# Substitutions in a minibinder against bacterial inosine-5'-monophosphate dehydrogenase

The target was bacterial inosine-5'-monophosphate dehydrogenase.

Target sequence: MNVTIEELMVHQVMTATPHQTSEHVRSVLSEHSGSCIPIVDTDGEPVGIVSATDFLDDHPAGTPVSQFMTQKVYTVPQYADPSLAARIMRKHKIHHVVVTHEKKVVGIISSFDLLKLVEEHRFVMKNAPDTPKSRNK

Starting binder sequence: SEEEERLLRQIREKLREIVRRIGLSEEEYRKAIENIVDFVEGNEEEAKEMLKIVESLLESGDREAMIKLLDLFADD

A model of the two together, with the target as the first chain:
């Protein structure tokens, strides 16, 4: 498998800072498909993560996300093999892994992104990639 | 849940059949099979999707895709 994590990941990842409030981050999370939001420092490096499950409990108005975020952030380099992300997800029972390049957050990859990789190989085999010749047939 | 356990059992058995069909040793690929099951354990929707993928691979007989699935979850 020659596909890298960068080719599978979501590139337009929304992030937040540790001082932003629970209400702000909840709003961002719901506007962007409700998966998870990396929390980054001023250098763009991951310092935490929040997901929908972190909002199952109510948080007082104005609570900074740093007070309830998951501080252990699992990361993978963007040019790594997707099997590394799969291994991390499996080992730690998580469904999203933050993608980094030079220590900075550049994306996020989910368990469903990995499943799409498997499906694409199957569909590519069924739908020959020679598109110009298919028009003449 | 009982439905999730049923899905995981089906996934495991069909993965064993994939390994048999492509002529690989079930003993050598036992860990890859369990890694795939572990990957979707705890999420019923992911287990349903994996079962669909595995069933589709068996129906099509796409050996390259079968190998790529096993390799994605192999320990290295």
């Amino acid at each position: 498998m020659n596909v890298t994590i960068e080719e599978l990941m979501v590139h337009q990842v929304m992030t937040a800072t540790p001082h932003q409030t629970s209400e702000h981050v909840r709003s961002v999370l719901s506007e962007h498909s409700g998966s998870c939001i990396p929390i980054v420092d001023t250098d763009g490096e991951p310092v935490g993560i929040v997901s929908a499950t972190d909002f199952l409990d109510d948080h007082p108005a104005g609570t900074p996300v740093s007070q309830f975020m998951t501080q252990k952030v699992y990361t993978v380099p963007q040019y790594a093999d997707p099997s590394l992300a799969a291994r991390i997800m499996r080992k730690h029972k998580i469904h999203h892994v933050v993608v980094t390049h030079e220590k900075k957050v550049v994306g996020i990859i989910s368990s469903f992104d990995l499943l799409k990789l498997v499906e694409e190989h199957r569909f590519v085999m069924k739908n020959a990639p020679d598109t110009p010749k298919s028009r003449n047939k | 849940s009982e439905e999730e356990e049923r899905l995981l059992r089906q996934i495991r058995e069909k993965l064993r059949e994939i390994v048999r069909r492509i002529g690989l040793s079930e003993e050598e690929y036992r860990k890859a099979i369990e890694n795939i099951v572990d990957f979707v354990e705890g999420n019923e929707e992911e287990a349903k999707e994996m079962l669909k993928i595995v069933e589709s691979l068996l129906e099509s007989g796409d050996r390259e895709a079968m190998i790529k699935l096993l390799d994605l979850f192999a320990d290295d």

All structures and binding effects here were model predictions, and experiments might show otherwise.

## Step 1: K68F/L72F

In binder helix 4, K68 lay against target M1, and L72 against target M1, P82, S83 and L117. Benchmarked against the reference (the best design so far, initially the starting one), K68F/L72F ranked about equally for predicted binding. Neither phenylalanine could be placed reliably, leaving the result unexplained, and neither was kept.

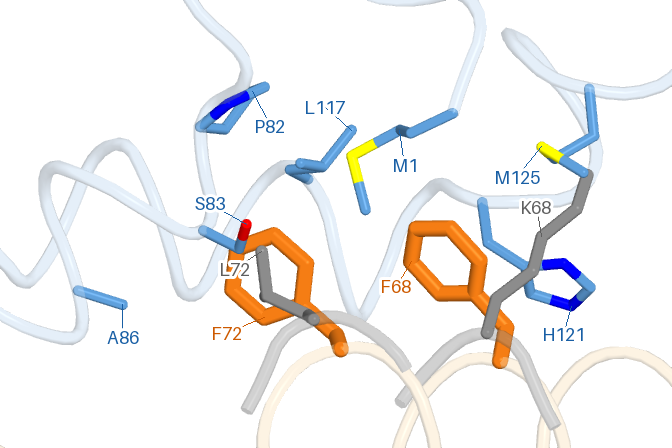
K68F/L72F with target M1, P82, S83 and L117, showing old side chains in gray, new ones in orange and target residues in blue. Dashes in these pictures mark polar contacts in a single prediction; the text follows the consensus of the predictions, so the two can differ.

## Step 2: N43D/L72I

Binder loop residue N43 grazed target H95, while L72 occupied the patch around target P82 and L117. N43D/L72I was predicted to be roughly neutral for binding, and the reference stood. D43 remained marginal, and I72 kept only target L117. The binder lost contacts with target R122, but F73 gained a backbone hydrogen bond to target R90, possibly in compensation.

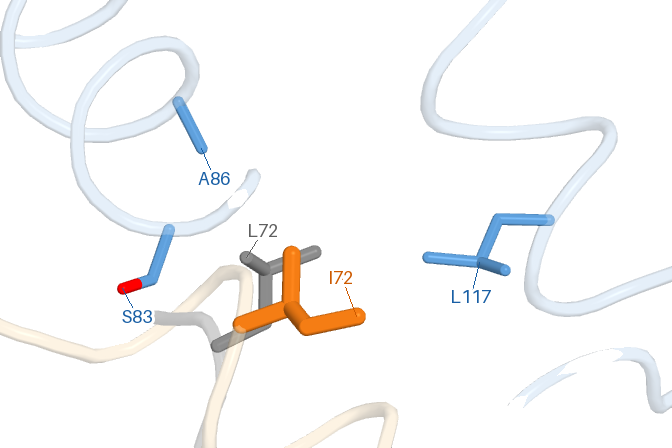
L72I with target S83, A86 and L117, the old binder overlaid on the new pose.

## Step 3: F39S/S60D

F39, in binder helix 2, nestled among target A86, M89, S111, L114 and L115, whereas S60 in helix 3 only brushed target R122. The F39S/S60D mutant was expected to bind less avidly than the reference and was discarded. Its binding geometry was uncertain. Removing an aromatic ring from a largely hydrophobic patch was a plausible cause, although F39S was not tested alone.

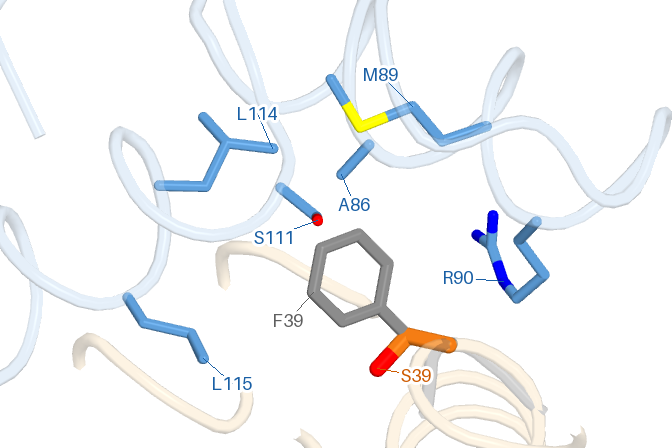
F39S overlaid on the earlier pose, with target A86, M89, L114 and L115.

## Step 4: N35D/F39S/L69I

In binder helix 2, N35 touched target R90 and F39 covered its hydrophobic patch, while L69 in helix 4 met target V118. In the N35D/F39S/L69I variant, the binder's predicted hold on the target was weaker, so the reference remained. No dependable pose emerged. A second decline involving F39S suggested that the ring mattered, but the other substitutions could have contributed.

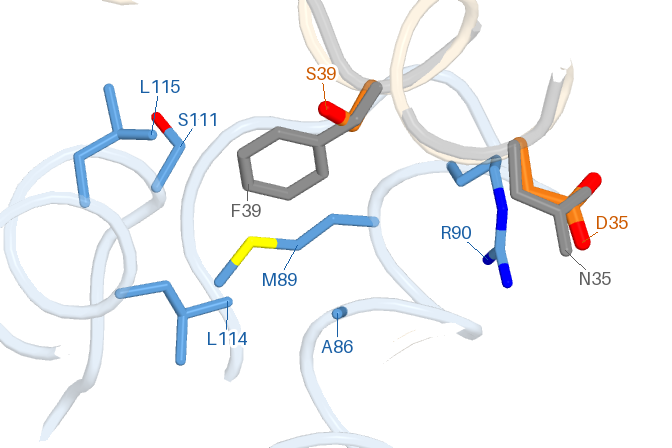
N35D/F39S overlaid on the earlier pose, with target M89, R90 and L114.

## Step 5: K52R/I53L/D62Y

In binder helix 3, K52 had no persistent partner and I53 rested on target L115. Loop residue D62 skimmed target R122 and M125. Compared with the reference, K52R/I53L/D62Y ranked higher for predicted binding and replaced it.

In a shifted pose, R52 formed a salt bridge with target E119, L53 reached target L115, V118 and E119, and Y62 lay against target R122, M125 and K126. Charge pairing and broader packing may both have helped, but no single substitution could be credited.

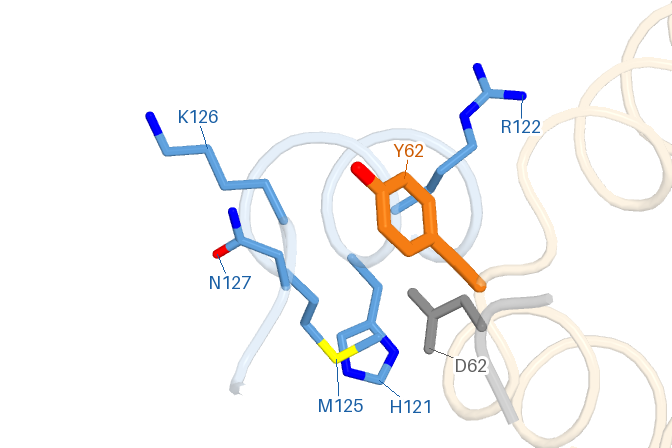
D62Y with target R122, M125 and K126.

## Step 6: L69Y

Binder L69 made a nonpolar contact from helix 4 to target V118. Relative to the reference, L69Y was predicted to be highly detrimental to binding and was rejected. The variant could not be positioned with confidence. The site may have lacked room for the ring or a partner for its hydroxyl.

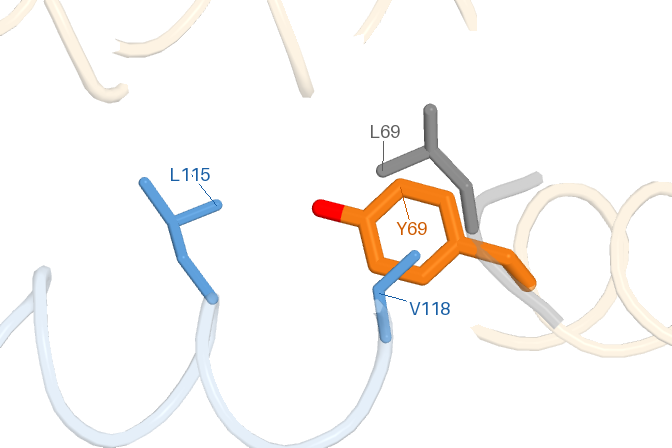
L69Y overlaid on the earlier pose, with target L115 and V118.

## Step 7: E46N/L69F

E46, in binder helix 3, hydrogen-bonded to target H95 and S111 and leaned on H95 and F112, while binder L69 adjoined target V118. The E46N/L69F mutant was expected to bind far less avidly than the reference and was dropped. Its contacts could not be assigned reliably. Another ring at position 69 was a reasonable suspect after L69Y, though shortening residue 46 might also have been costly.

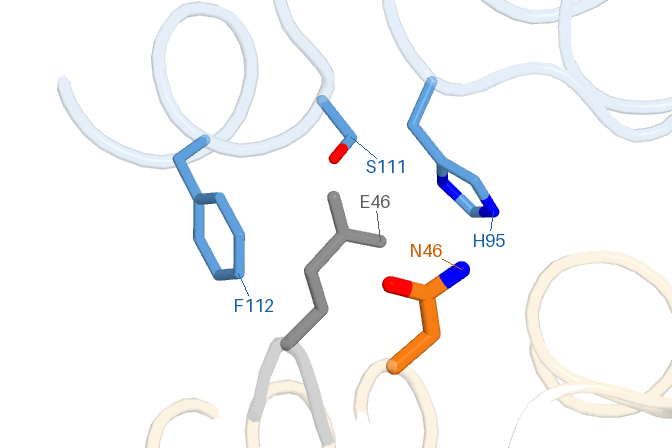
E46N with target H95, S111 and F112.

## Step 8: E46L

Binder E46, with its hydrogen bonds to target H95 and S111 beside F112, was next replaced alone. In the E46L variant, the modelled hold on the target was far stronger, and it became the reference. L46 gave up both hydrogen bonds and settled against target S111, F112 and L115. Leucine probably suited this partly hydrophobic surface because it covered nonpolar side chains without the cost of stripping water from a carboxylate.

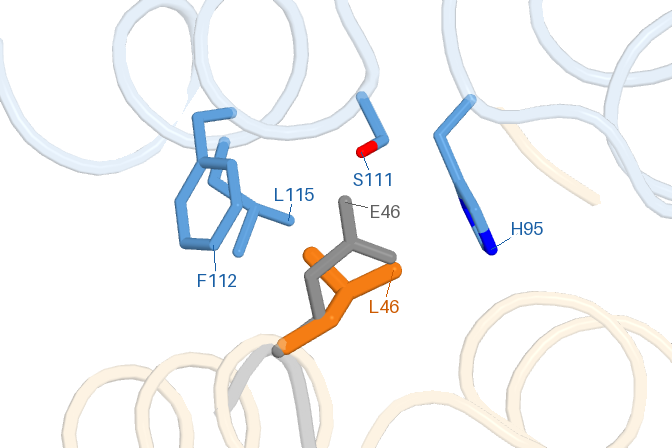
E46L with target H95, S111, F112 and L115.

## Step 9: Y62N

In the new reference, binder loop residue Y62 had no lasting contact with the target. Benchmarked against that design, Y62N ranked about equally for predicted binding and was not retained. N62 hydrogen-bonded to target H121, a bond that may have offered little advantage over bonding to water.

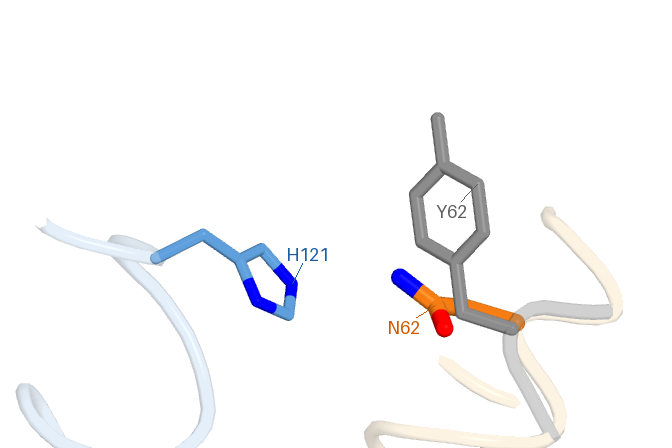
Y62N with target H121.

## Step 10: M50I

M50, in binder helix 3, rested against target L115. M50I was computed to be essentially neutral for binding, leaving the reference in place. I50 preserved the contact, and as the pose shifted, binder K68 and L72 gained target V118 and A86, respectively, while binder L53 lost target L115. Either hydrophobic side chain appeared adequate.

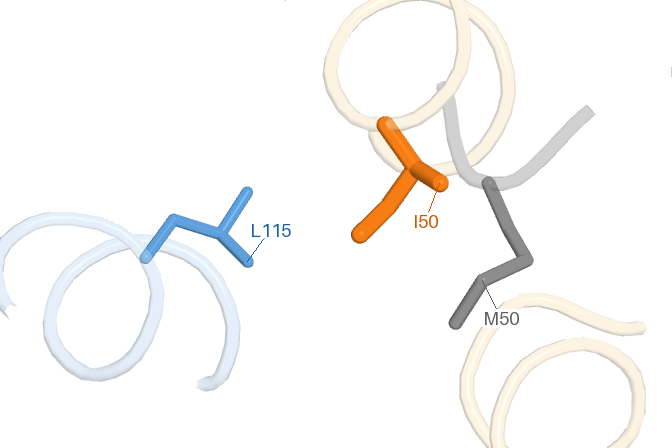
M50I with target L115.

## Step 11: Y62N/K68Q

Binder Y62 lacked a stable partner, and K68 in helix 4 lay along target L117 and F123. The Y62N/K68Q mutant was expected to bind much as the reference did and was not adopted. Q68 retained target F123, while binder N62 and A65 met target H121, the former with a hydrogen bond. The positive charge at position 68 seemed dispensable in this combination.

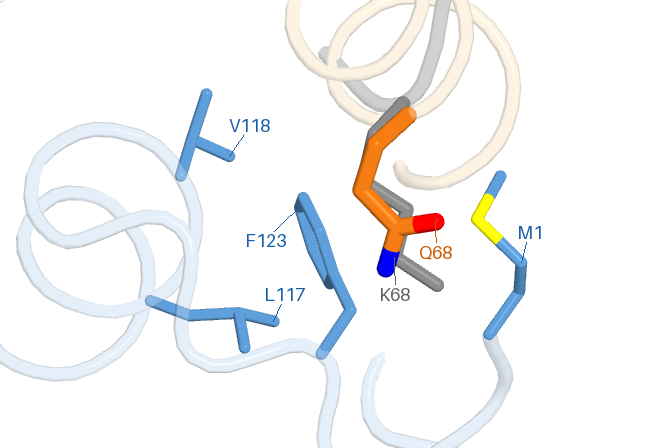
K68Q with target L117 and F123.

## Step 12: L46Q/E64S

Binder L46 covered target S111, F112 and L115, while E64 in helix 4 scarcely reached target F123. In the L46Q/E64S variant, the predicted hold was far weaker, and the reference stood. Q46 restored hydrogen bonds to target H95 and S111 but lost F112 and L115, and S64 touched target M125. Lost hydrophobic packing at position 46 was the likelier cause, although the substitutions were not separated.

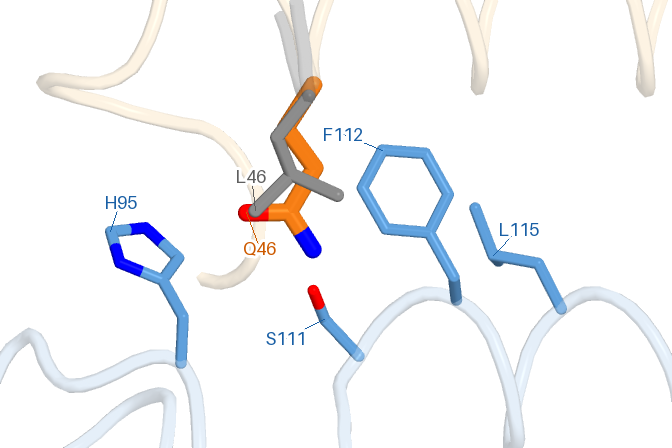
L46Q with target H95, S111, F112 and L115.

## Step 13: E41V/L69R

Binder loop residue E41 lightly touched target K93, and L69 still sat on target V118. Against the reference, E41V/L69R ranked far lower for predicted binding and was discarded. No trustworthy pose was obtained. A long, charged side chain beside the target valine was plausibly unfavorable, but an effect of E41V could not be excluded.

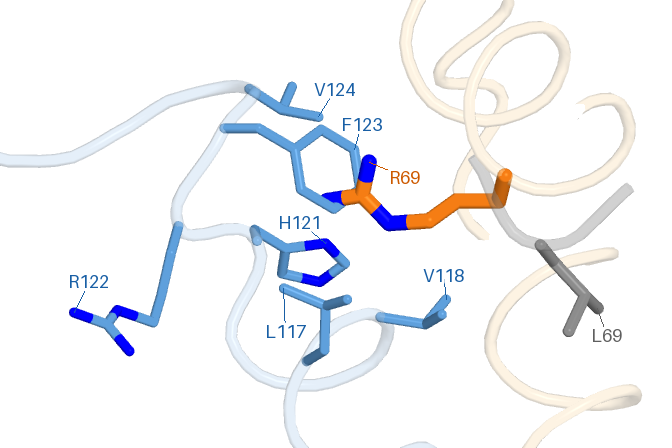
L69R overlaid on the earlier pose, with target L117, V118 and F123.

## Step 14: L69F/L72V/D76N

Binder L69 contacted target V118, L72 met target P82 and S83, and the terminal D76 grazed target R87. L69F/L72V/D76N was predicted to be strongly detrimental to binding and was not kept.

F69 still touched target V118, but the pose shifted, V72 moved to target L117, and N76 had no consistent partner. Binder F73 left target A86 for L114, L115 and V118. Extra bulk at position 69 may have displaced helix 4, though the other substitutions confounded this reading.

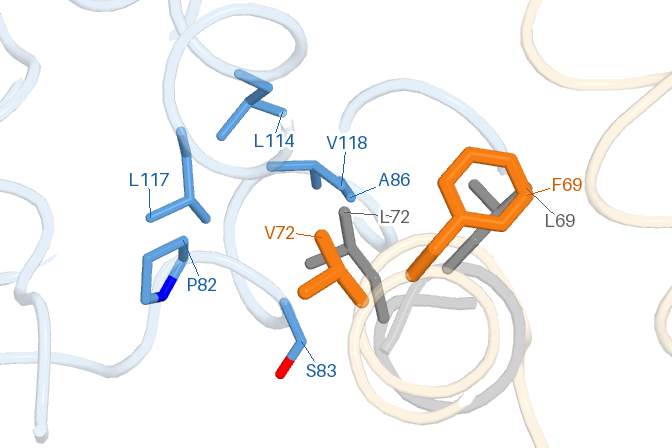
L69F/L72V with target P82, S83, L117 and V118.

## Step 15: L46S

Binder L46 spanned target S111, F112 and L115. The L46S mutant was expected to bind far less avidly than the reference and was rejected. S46 made only glancing contact with target H95, S111 and F112, and binder M50 and L53 both lost target L115. Serine was apparently too small and polar to sustain the packing along helix 3.

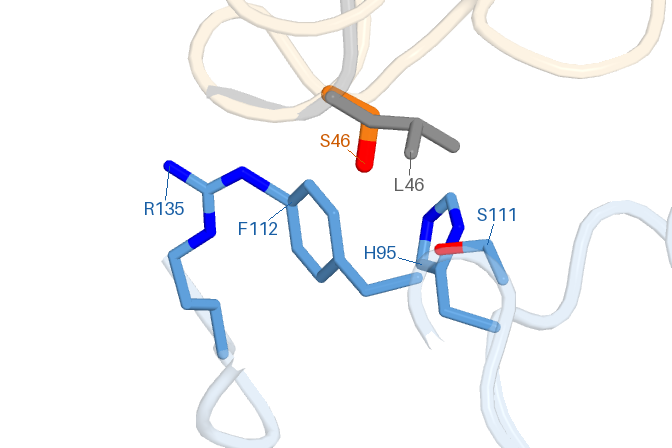
L46S with target H95, S111 and F112, the old binder overlaid on the new pose.

## Step 16: D38E/L57H

D38 in binder helix 2 only just reached target R90 and K93, and L57 in helix 3 brushed target V118. In the D38E/L57H variant, the predicted hold was stronger, and both substitutions entered the reference.

E38 formed a salt bridge with target R90, probably through its longer reach. H57 hydrogen-bonded to the backbone of target V118 and lay against E119 and E120, while binder S56 gained a hydrogen bond to target E120. Either substitution, or both, could have produced the gain.

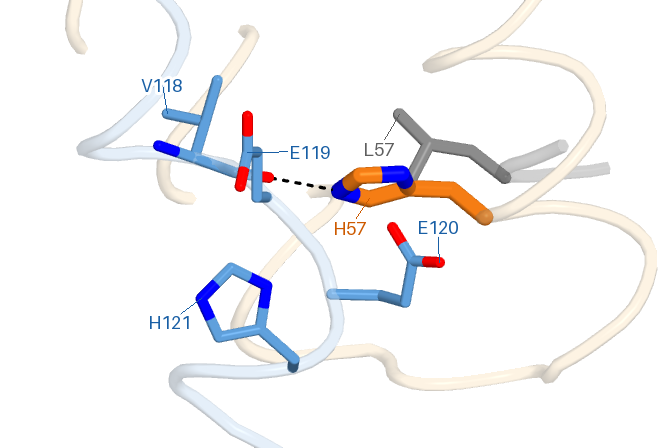
L57H with target V118, E119 and E120.

## Step 17: N35D

N35, in binder helix 2, rested on target R90. Benchmarked against the reference, N35D ranked far lower for predicted binding and was dropped. D35 kept that contact and added a salt bridge with target R135. The shifted binder gained contacts with target P132 and S134 but lost others with V118, F123 and V124. Those losses may have outweighed the gains, although the contacts did not clearly explain so large a decline.

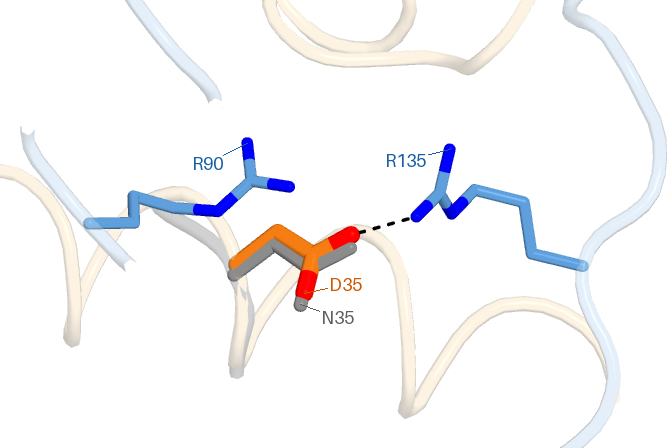
N35D with target R90 and R135, the old binder overlaid on the new pose.

## Step 18: L46F/E49M

In binder helix 3, L46 touched target S111 and F112, and E49 lay on target F112 and L115, near the like charge of target E119. L46F/E49M was computed to be severely detrimental to binding, so the reference remained.

Both new residues preserved the packing, and F46 added target L115. However, binder L53, S56 and E64 lost their respective contacts with target E119, E120 and F123. An oversized ring might have unseated the binder, but its effect was not separable from that of E49M.

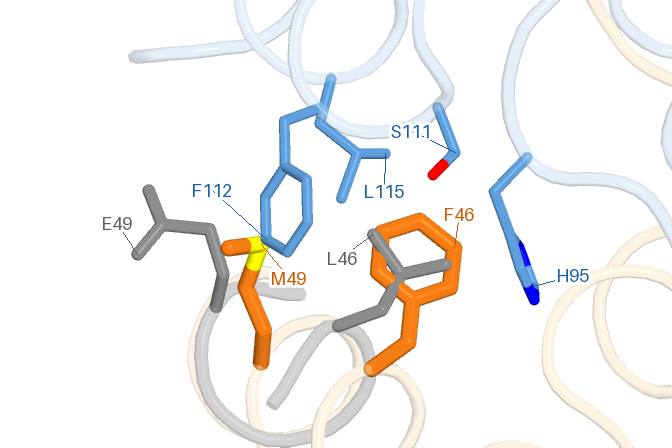
L46F/E49M with target S111, F112 and L115.

## Step 19: Y62N

Binder loop residue Y62 now lay against target E120, V124, N127, A128 and P129. The Y62N mutant was expected to bind about as well as the reference and was not adopted. N62 kept only target E120. Gains elsewhere may have compensated, including a salt bridge from binder E41 to target K93 and a hydrogen bond from binder S60 to target E120.

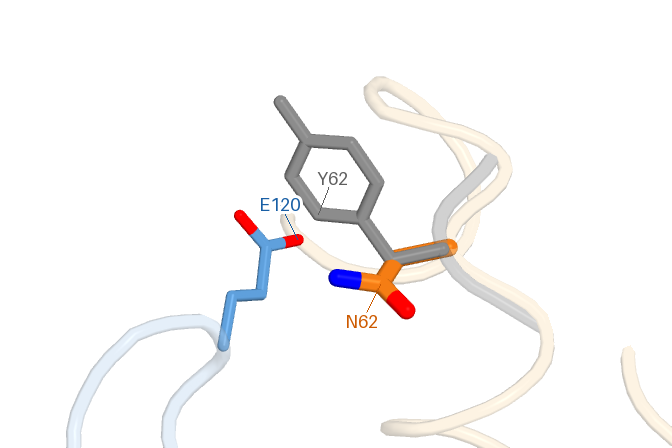
Y62N with target E120, the old binder overlaid on the new pose.

## Final design

The best design came from step 16. It carried D38E/E46L/K52R/I53L/L57H/D62Y, had a confidently modelled interface and ranked far above the starting binder for predicted binding.

Final binder sequence: SEEEERLLRQIREKLREIVRRIGLSEEEYRKAIENIVEFVEGNEELAKEMLRLVESHLESGYREAMIKLLDLFADD

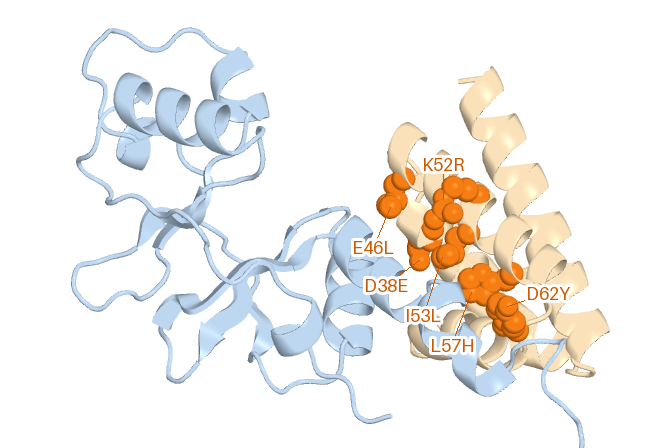
The final complex, with the target in pale blue, the binder in pale orange and side chains differing from the start as orange spheres.

## What the predictions favored

The predictions favored a hydrophobic center with closely fitted side chains. The clearest preference was for leucine at binder position 46, facing target S111 and F112, where it outperformed a hydrogen-bonding glutamate. Leucine was also favored at position 69, against target V118, since every variant replacing it ranked lower. Binder F39 appeared important against target A86, M89 and L114, although it was only changed in combinations.

Around this center, the favored binder had E38 paired with target R90, L53 across target L115 and V118, and H57 bonded to the backbone of target V118. These residues, like R52 and Y62, arrived in groups, so their individual value remained unresolved. Binder positions 50, 62 and 68 tolerated the alternatives tried.

The predictions argued against serine at binder position 46, tyrosine at 69 and aspartate at 35, each tested alone. Combined substitutions also cautioned against serine at 39, other polar or aromatic residues at 46, and phenylalanine or arginine at 69. Added hydrogen bonds and salt bridges appeared worthwhile only when the hydrophobic center stayed largely intact.